The starting design is a 63-residue minibinder that lays three strands against an IPT/TIG domain-containing protein from a marine sediment metagenome.

Target sequence: MGVKIGELTIALNGSNSSAISGRTLRTLSSIMIVAPAALDGTVTVQVPDGIGSSPTWVNLTRPSGSAAGHVDVTIGSSKAIILDSVPAHGLRVSSAASEDPAKVFPIFGEEKAHQ

Starting binder sequence: SRFARRVERMAEEAKRNDPNILNFFITSKRKGGKTYYTIFYLVRDASGKKRYTYVTIEEPPAD

Computed backbone of the complex, before any changes:
Amino acid sequence: MGVKIGELTIALNGSNSSAISGRTLRTLSSIMIVAPAALDGTVTVQVPDGIGSSPTWVNLTRPSGSAAGHVDVTIGSSKAIILDSVPAHGLRVSSAASEDPAKVFPIFGEEKAHQ
Amino acid sequence: SRFARRVERMAEEAKRNDPNILNFFITSKRKGGKTYYTIFYLVRDASGKKRYTYVTIEEPPAD
Repeated sequence: MGVKIGELTIALNGSNSSAISGRTLRTLSSIMIVAPAALDGTVTVQVPDGIGSSPTWVNLTRPSGSAAGHVDVTIGSSKAIILDSVPAHGLRVSSAASEDPAKVFPIFGEEKAHQ
Repeated sequence: SRFARRVERMAEEAKRNDPNILNFFITSKRKGGKTYYTIFYLVRDASGKKRYTYVTIEEPPAD
């Protein structure tokens, strides 16, 4: 059961959303990202390549079901994805196109069990 | 835990043996009374682009 933890927004005419911080992500055992309707471009999930003030954001991928390759983790219009393994150092979404109007992606998370 | 160190060594060995693995991060969680570890590998593909891929490993029951 996830609770709403915030939103990722791709601003009008932008392609990259705001980011979820590592501090927030480290508290979560899973995260769900919900896409709005009518996305203009293919939306991928991105993770920073390191910790710091200006990381490069790179695509999260998973093995393809039918090939030896890897495929980007994407979110379709009006669809949701769940990441059962949370990349705990940063997360955002990125569109292959400029988005018009602005697109808002609600974020839901499940807290880690206390150890 | 002993298994957590085993997962860490697995990731370290993979990085030592593959120059295209640039870095890794490990996270864990408990679900349904079991512990799962995920290794996120930062990899460079043939074109030089970076991406993350991952593998999740369930800790086996204690013997």

The binder's third strand pairs with the target through backbone hydrogen bonds from Tyr52 to target Asn59 and Thr61, while its Lys50 forms a salt bridge with target Asp49. On the second strand, Phe40 rests against target Leu60 and the target loop from Ser85 to Pro87. On the first, Phe25 meets target His89, and Lys29 reaches the backbone of target Ser29 and Asp84.

All structures and binding effects here are computed predictions, so experiments might disagree. Each round mutates the incumbent, the best binder so far.

## Round 1: Tyr52Trp

Tyr52 lies among target Val47, Pro48, Asp49, Val58, Leu60 and His89. Is Tyr52Trp a gain or a loss for binding?

Prediction: Seemingly a gain, and the variant becomes the incumbent.

Tryptophan keeps these neighbours and the strand pairing, trading a hydrogen bond to target His89 for one to the target's Val47 backbone. Binder Asn23 now bonds to the backbone of target Asp49, and binder Leu42 reaches target Val58. The larger ring may fill the site better in this setting.

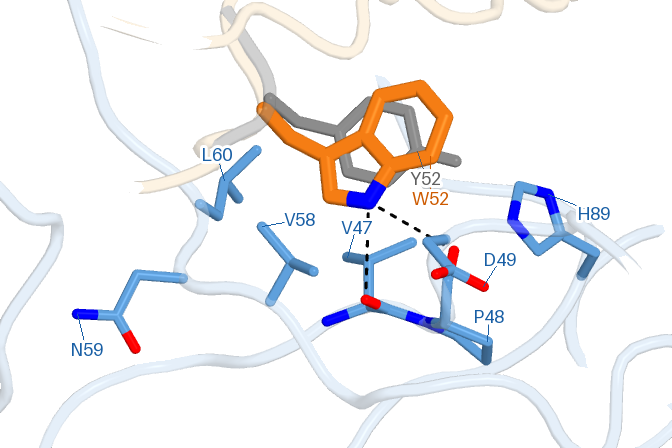
Tyr52Trp, with the old side chain in gray, the new in orange, and target residues including Val47, Pro48 and His89 in blue. Each close-up shows one of several predicted models, with close polar atoms joined by dashes; the description keeps to bonds found in a majority of the models.

## Round 2: Leu42Ile

Leu42, on the second strand, touches target Asp49 and Val58. Does Leu42Ile weaken or strengthen the association?

Prediction: It weakens it greatly, so leucine stays.

The variant has no reliable bound arrangement. Isoleucine is equally large but branches closer to the backbone, which suggests that shape matters here beyond hydrophobicity.

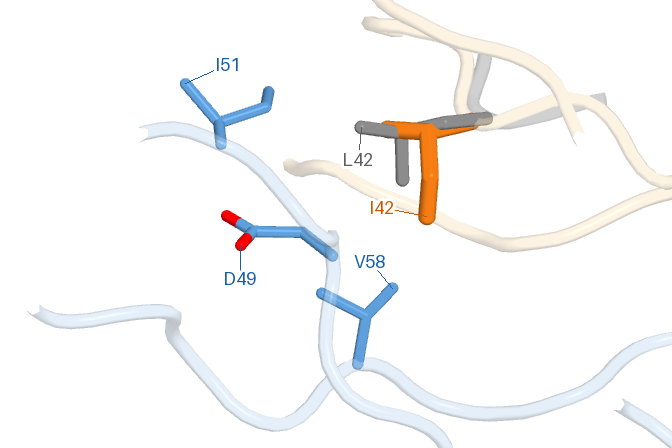
Leu42Ile beside target Asp49, Ile51 and Val58.

## Round 3: Leu22Phe

Leu22, on the first strand, only grazes target Ile51. Is Leu22Phe affinity-enhancing, affinity-reducing or neutral?

Prediction: Affinity-reducing, and the incumbent stands.

The ring finds no lasting contact. Binder Asn23 loses its bond to target Asp49 and binder Phe25 leaves target Val47, although binder Arg51 exchanges contact with target His70 for a salt bridge to target Asp72. The added bulk may disturb its neighbours while contributing nothing itself.

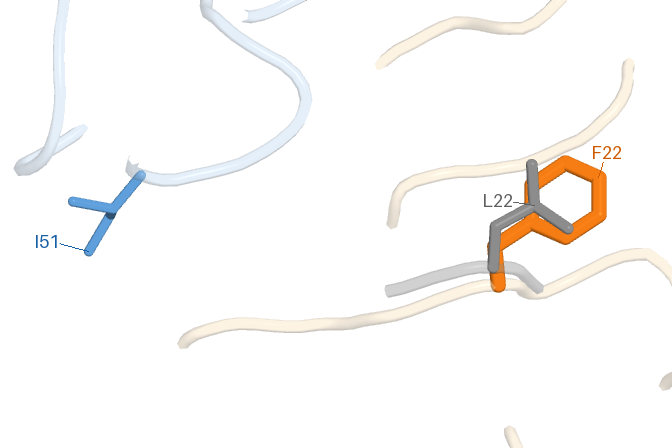
Leu22Phe with target Ile51.

## Round 4: Phe25Ile/Phe40Tyr

Phe25 touches target Val47, Pro87 and His89, while Phe40 covers target Leu60 and Ser85 to Pro87. What is your call on Phe25Ile/Phe40Tyr: keep, cut or indifferent?

Prediction: Indifferent; binding is about flat, and neither mutation is adopted.

Ile25 retains only target His89. Tyr40 preserves the ring's contacts and adds hydrogen bonds to target Ser85. A loss may offset a gain, or both changes may matter little.

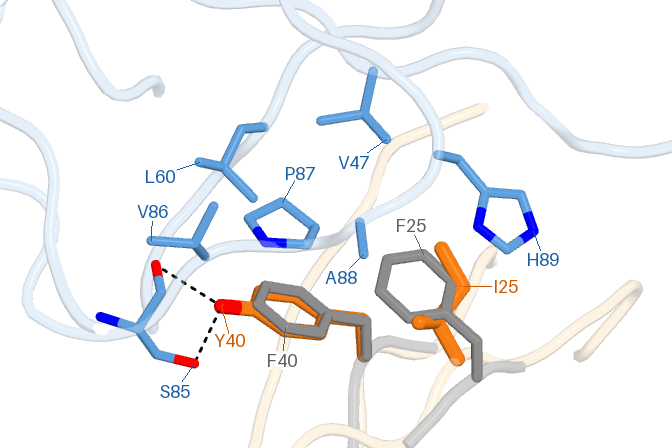
Phe25Ile/Phe40Tyr among target Val47, Leu60, Ser85, Pro87 and His89.

## Round 5: Asn23Asp

Asn23, on the first strand, hydrogen-bonds to the backbone of target Asp49 and Gly50. Does binding get worse or better with Asn23Asp?

Prediction: Most likely neither, so asparagine remains.

Aspartate lacks the amide's hydrogen-bond donor and merely brushes target Asp49. Since both bonds vanish at little cost, they probably contribute little.

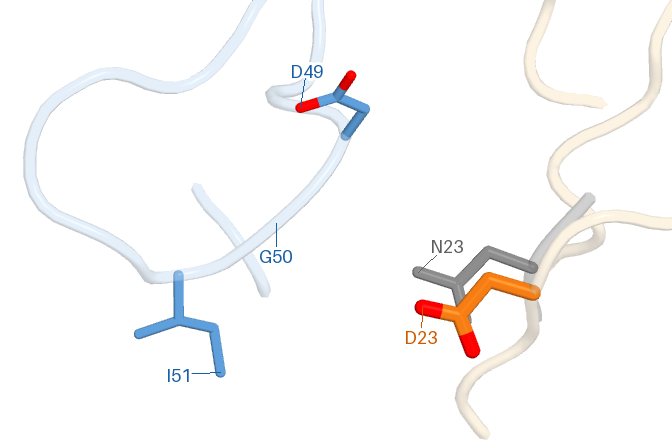
Asn23Asp near target Asp49, Gly50 and Ile51.

## Round 6: Lys29Leu/Trp52Tyr

Lys29 bonds to the backbone of target Ser29 and Asp84, and Trp52 sits between target Val47, Val58 and His89. Would you expect a gain or a loss from Lys29Leu/Trp52Tyr?

Prediction: Seemingly a large loss, and the pair is dropped.

The binder can no longer be placed with confidence. The starting design sat on the target with Tyr52, so suspicion falls on Leu29, whose side chain cannot make lysine's hydrogen bonds.

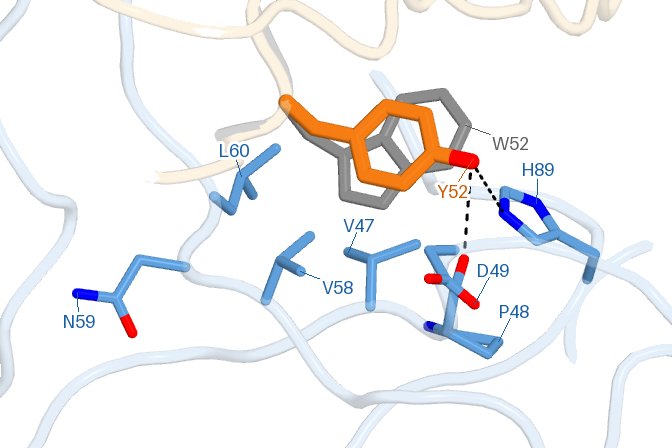
The Trp52Tyr mutation with target Val47, Pro48, Val58 and His89.

## Round 7: Lys29Glu/Arg51Asp

Lys29 donates hydrogen bonds to target Ser29 and Asp84, and Arg51, on the third strand, leans on target Thr61 and His70. Does Lys29Glu/Arg51Asp weaken or strengthen the association?

Prediction: It weakens it severely, and both original residues stay.

No dependable complex emerges. Both positions turn from positive to negative, near target Asp84 and Asp72 respectively. Repulsion is plausible, though this pair cannot apportion the blame.

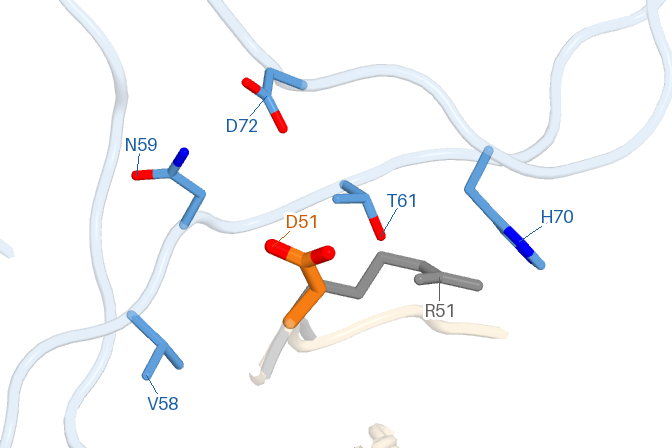
The Arg51Asp mutation with target Thr61, His70 and Asp72.

## Round 8: Asn23Gln/Leu42Val

Asn23 bonds to the target backbone at Asp49 and Gly50, and Leu42 contacts target Asp49 and Val58. Would you class Asn23Gln/Leu42Val as affinity-enhancing, affinity-reducing or neutral?

Prediction: Strongly affinity-reducing, leaving the incumbent in place.

The binder's position becomes uncertain. Valine branches early, like the isoleucine of round 2, making it the likelier culprit, but the longer glutamine is not tested alone.

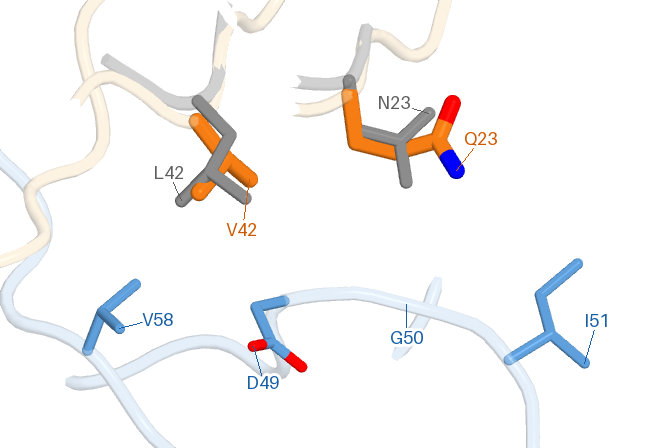
Asn23Gln/Leu42Val beside target Asp49, Gly50, Ile51 and Val58.

## Round 9: Lys29Glu

Lys29 lies against target Ser29, bonding to its backbone and that of target Asp84. What about Lys29Glu alone: keep, cut or indifferent?

Prediction: Cut; binding worsens sharply.

Glutamate still touches target Ser29 and bonds to target Ser85, while binder Lys31 picks up a salt bridge with target Asp84. Both backbone bonds are gone, however. Backbone carbonyls need a donor, which neither glutamate nor leucine offers, and the new contacts apparently cannot compensate.

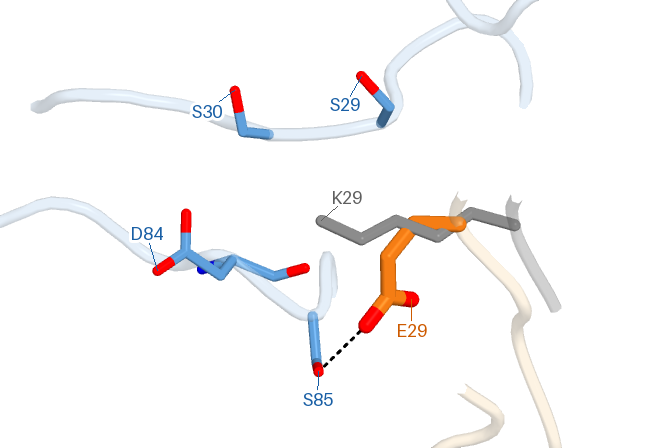
Lys29Glu with target Ser29, Ser30, Asp84 and Ser85.

## Round 10: Phe40Val/Arg51Glu

Phe40 spans target Leu60 and Ser85 to Pro87, while Arg51 meets target Thr61 and His70. Is binding worse or better with Phe40Val/Arg51Glu?

Prediction: Much worse, most likely, so neither is kept.

There is no trustworthy arrangement to inspect. Losing the broad ring, placing an acid near target Asp72, or both could be responsible.

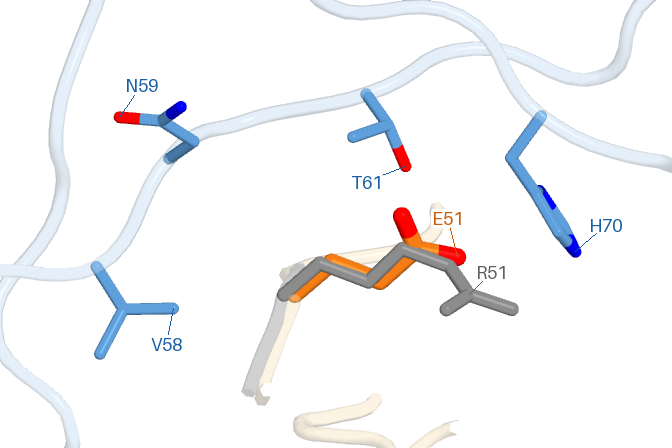
The Arg51Glu mutation, overlaid on the incumbent's pose, with target Val58, Asn59, Thr61 and His70.

## Round 11: Phe40Ile

Phe40 presents a flat ring to target Leu60, Ser85, Val86 and Pro87. Is Phe40Ile a gain or a loss, in your view?

Prediction: Seemingly a heavy loss, and phenylalanine stays.

The variant finds no convincing fit. This single mutation suggests that hydrophobicity is insufficient here: a smaller, branched side chain probably cannot cover the target loop as a ring does.

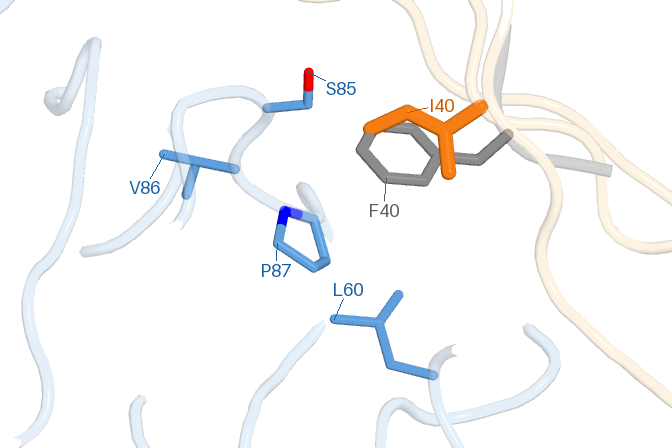
Phe40Ile against target Leu60, Ser85, Val86 and Pro87.

## Round 12: Phe40Glu

The patch under Phe40, including target Leu60, Val86 and Pro87, is largely nonpolar. Does Phe40Glu weaken or strengthen the association?

Prediction: It weakens it drastically and is discarded.

Again the bound position is unresolved. Glutamate removes the ring and would have to shed water to bury its charge, both likely costs on this surface.

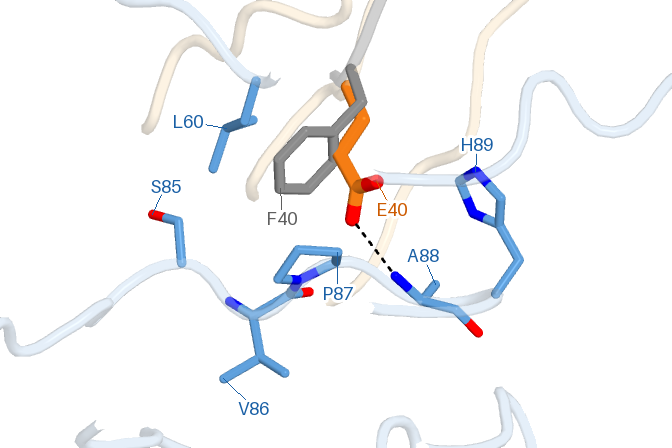
Phe40Glu with target Leu60 and the target loop from Ser85 to His89.

## Round 13: Phe40Ala/Tyr54Ile

Phe40 and the third strand's Tyr54 share target Leu60, and Tyr54 also touches target Arg62. Is Phe40Ala/Tyr54Ile affinity-enhancing, affinity-reducing or neutral?

Prediction: Affinity-reducing by a wide margin, so the incumbent holds.

With both rings removed, no credible complex forms. Earlier results at position 40 suggest that alanine could account for this alone, leaving the effect of Ile54 unknown.

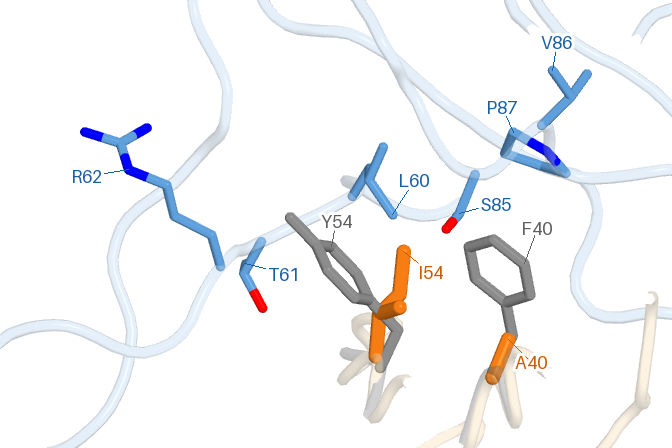
Phe40Ala/Tyr54Ile, overlaid on the incumbent's pose, with target Leu60, Arg62, Ser85 and Pro87.

## Round 14: Thr53Gln

Thr53, on the third strand, rests against target His70. What is your call on Thr53Gln: keep, cut or indifferent?

Prediction: Keep; binding improves, and Gln53 joins Trp52 in the incumbent.

Glutamine still touches target His70. Binder Arg51 leaves that histidine and forms a salt bridge with target Asp72, while binder Tyr54 loses target Leu60. The longer side chain may suit the histidine better, but the contacts do not clearly explain the gain: the same salt bridge accompanied a loss in round 3.

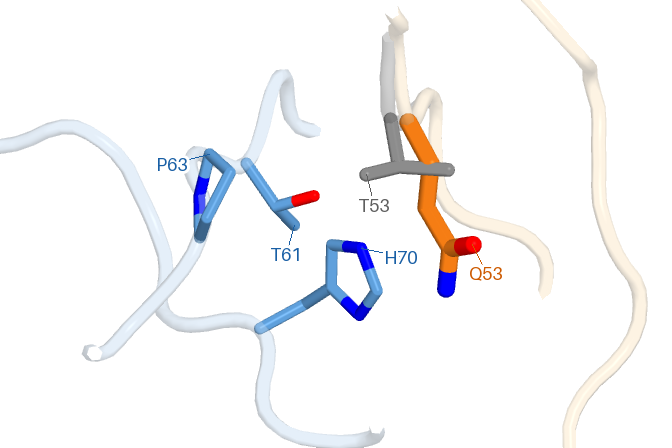
Thr53Gln near target Thr61, Pro63 and His70.

## Round 15: Phe40Trp

Phe40 still covers target Leu60 and Ser85 to Pro87. Does binding get worse or better with Phe40Trp?

Prediction: Most likely neither, and phenylalanine is retained.

Tryptophan touches the same residues. Binder Tyr54 regains target Leu60, and binder Asn23 loses its bond to target Asp49. The site appears to want an aromatic ring without rewarding a larger one.

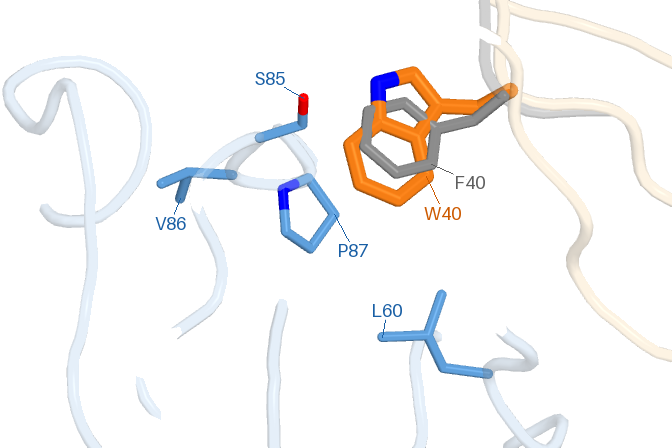
Phe40Trp beside target Leu60, Ser85, Val86 and Pro87.

## Round 16: Phe25Tyr/Trp52Tyr

Phe25 now contacts target Pro87 and His89. Trp52 bonds to the backbone of target Val47 and Pro48 and also touches target Asp49, Val58 and Leu60. Is Phe25Tyr/Trp52Tyr a gain or a loss for binding?

Prediction: Seemingly a gain, and both mutations enter the incumbent.

Tyr25 lies against target Ala88 and His89 and hydrogen-bonds to that alanine's backbone. Tyr52 keeps the strand pairing, though its packing shrinks to target Val47 and Asp49. Target Leu60 passes from binder Phe40 to Tyr54. Because round 1 favored tryptophan, the new bond from Tyr25 is a plausible explanation, but neither mutation is isolated in this background.

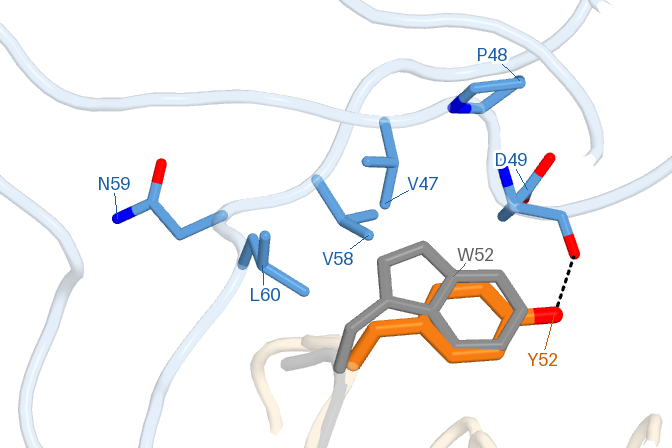
The Trp52Tyr mutation with target Val47, Asp49, Asn59 and Leu60.

## Round 17: Tyr25Arg

Tyr25 bonds to the backbone of target Ala88 and touches target His89. Does Tyr25Arg weaken or strengthen the association?

Prediction: It weakens it, so tyrosine stays.

Arginine keeps target His89 but loses Ala88. Contacts recovered elsewhere, including binder Phe40 with target Leu60, do not make up the difference. A rigid ring probably positions a donor here better than a flexible, charged chain.

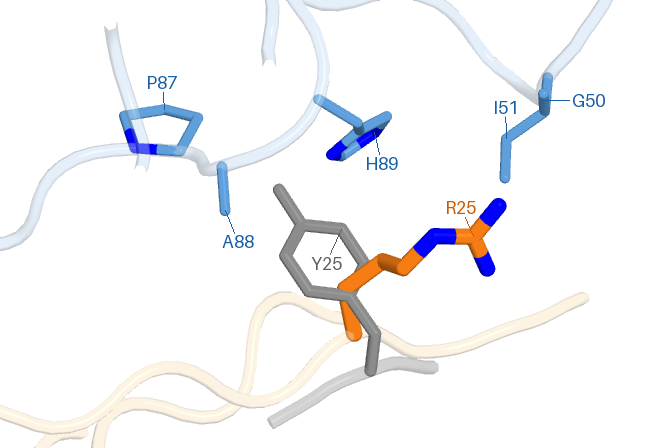
Tyr25Arg near target Pro87, Ala88 and His89.

## Round 18: Ser28Thr/Arg51His

Ser28, on the first strand, bonds through its backbone to target Lys112, and Arg51 now touches target Thr61. Is Ser28Thr/Arg51His affinity-enhancing, affinity-reducing or neutral?

Prediction: About neutral, and the incumbent is unchanged.

Both contacts survive. A backbone bond need not depend on the side chain, and the tolerance of histidine suggests that position 51 can do without a full positive charge.

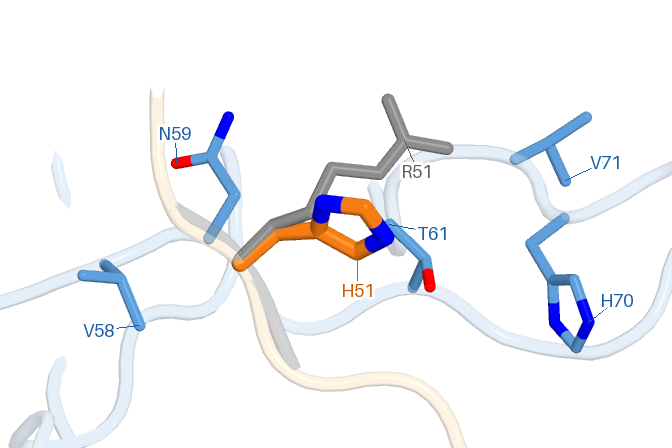
The Arg51His mutation with target Asn59, Thr61 and His70.

## What this target wants

The best design is the incumbent from round 16, predicted to bind far better than the start and modelled with a confident interface. It carries Phe25Tyr/Thr53Gln, with position 52 back at tyrosine.

Final binder sequence: SRFARRVERMAEEAKRNDPNILNFYITSKRKGGKTYYTIFYLVRDASGKKRYQYVTIEEPPAD

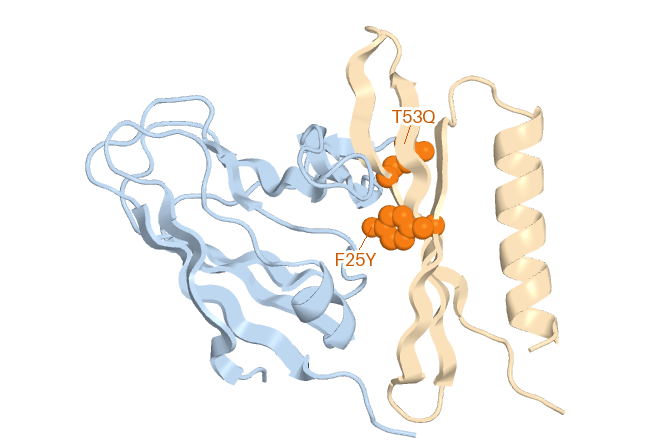
The final complex, with the target pale blue, the binder pale orange and the side chains that differ from the start as orange spheres.

The predictions favor a third strand paired with target Asn59 and Thr61 through binder position 52. Tyrosine and tryptophan both serve there, with tryptophan ahead in the only direct comparison. Next door, glutamine is preferred to threonine at 53, facing target His70. At binder position 25, the favored design has a tyrosine that reaches the backbone of target Ala88.

They also favor preserving three binder features: lysine at 29 to donate hydrogen bonds to the backbone of target Ser29 and Asp84, an aromatic ring at 40 over target Ser85 to Pro87, and leucine at 42 beside target Asp49. Binder positions 23, 28 and 51 appear to accept some substitutions.

Predicted binding suffers with glutamate at 29, nonaromatic residues at 40, early branching at 42, phenylalanine at 22, and arginine in place of Tyr25. Leucine at 29 and acids at 51 also deserve caution, although they appear only alongside other mutations.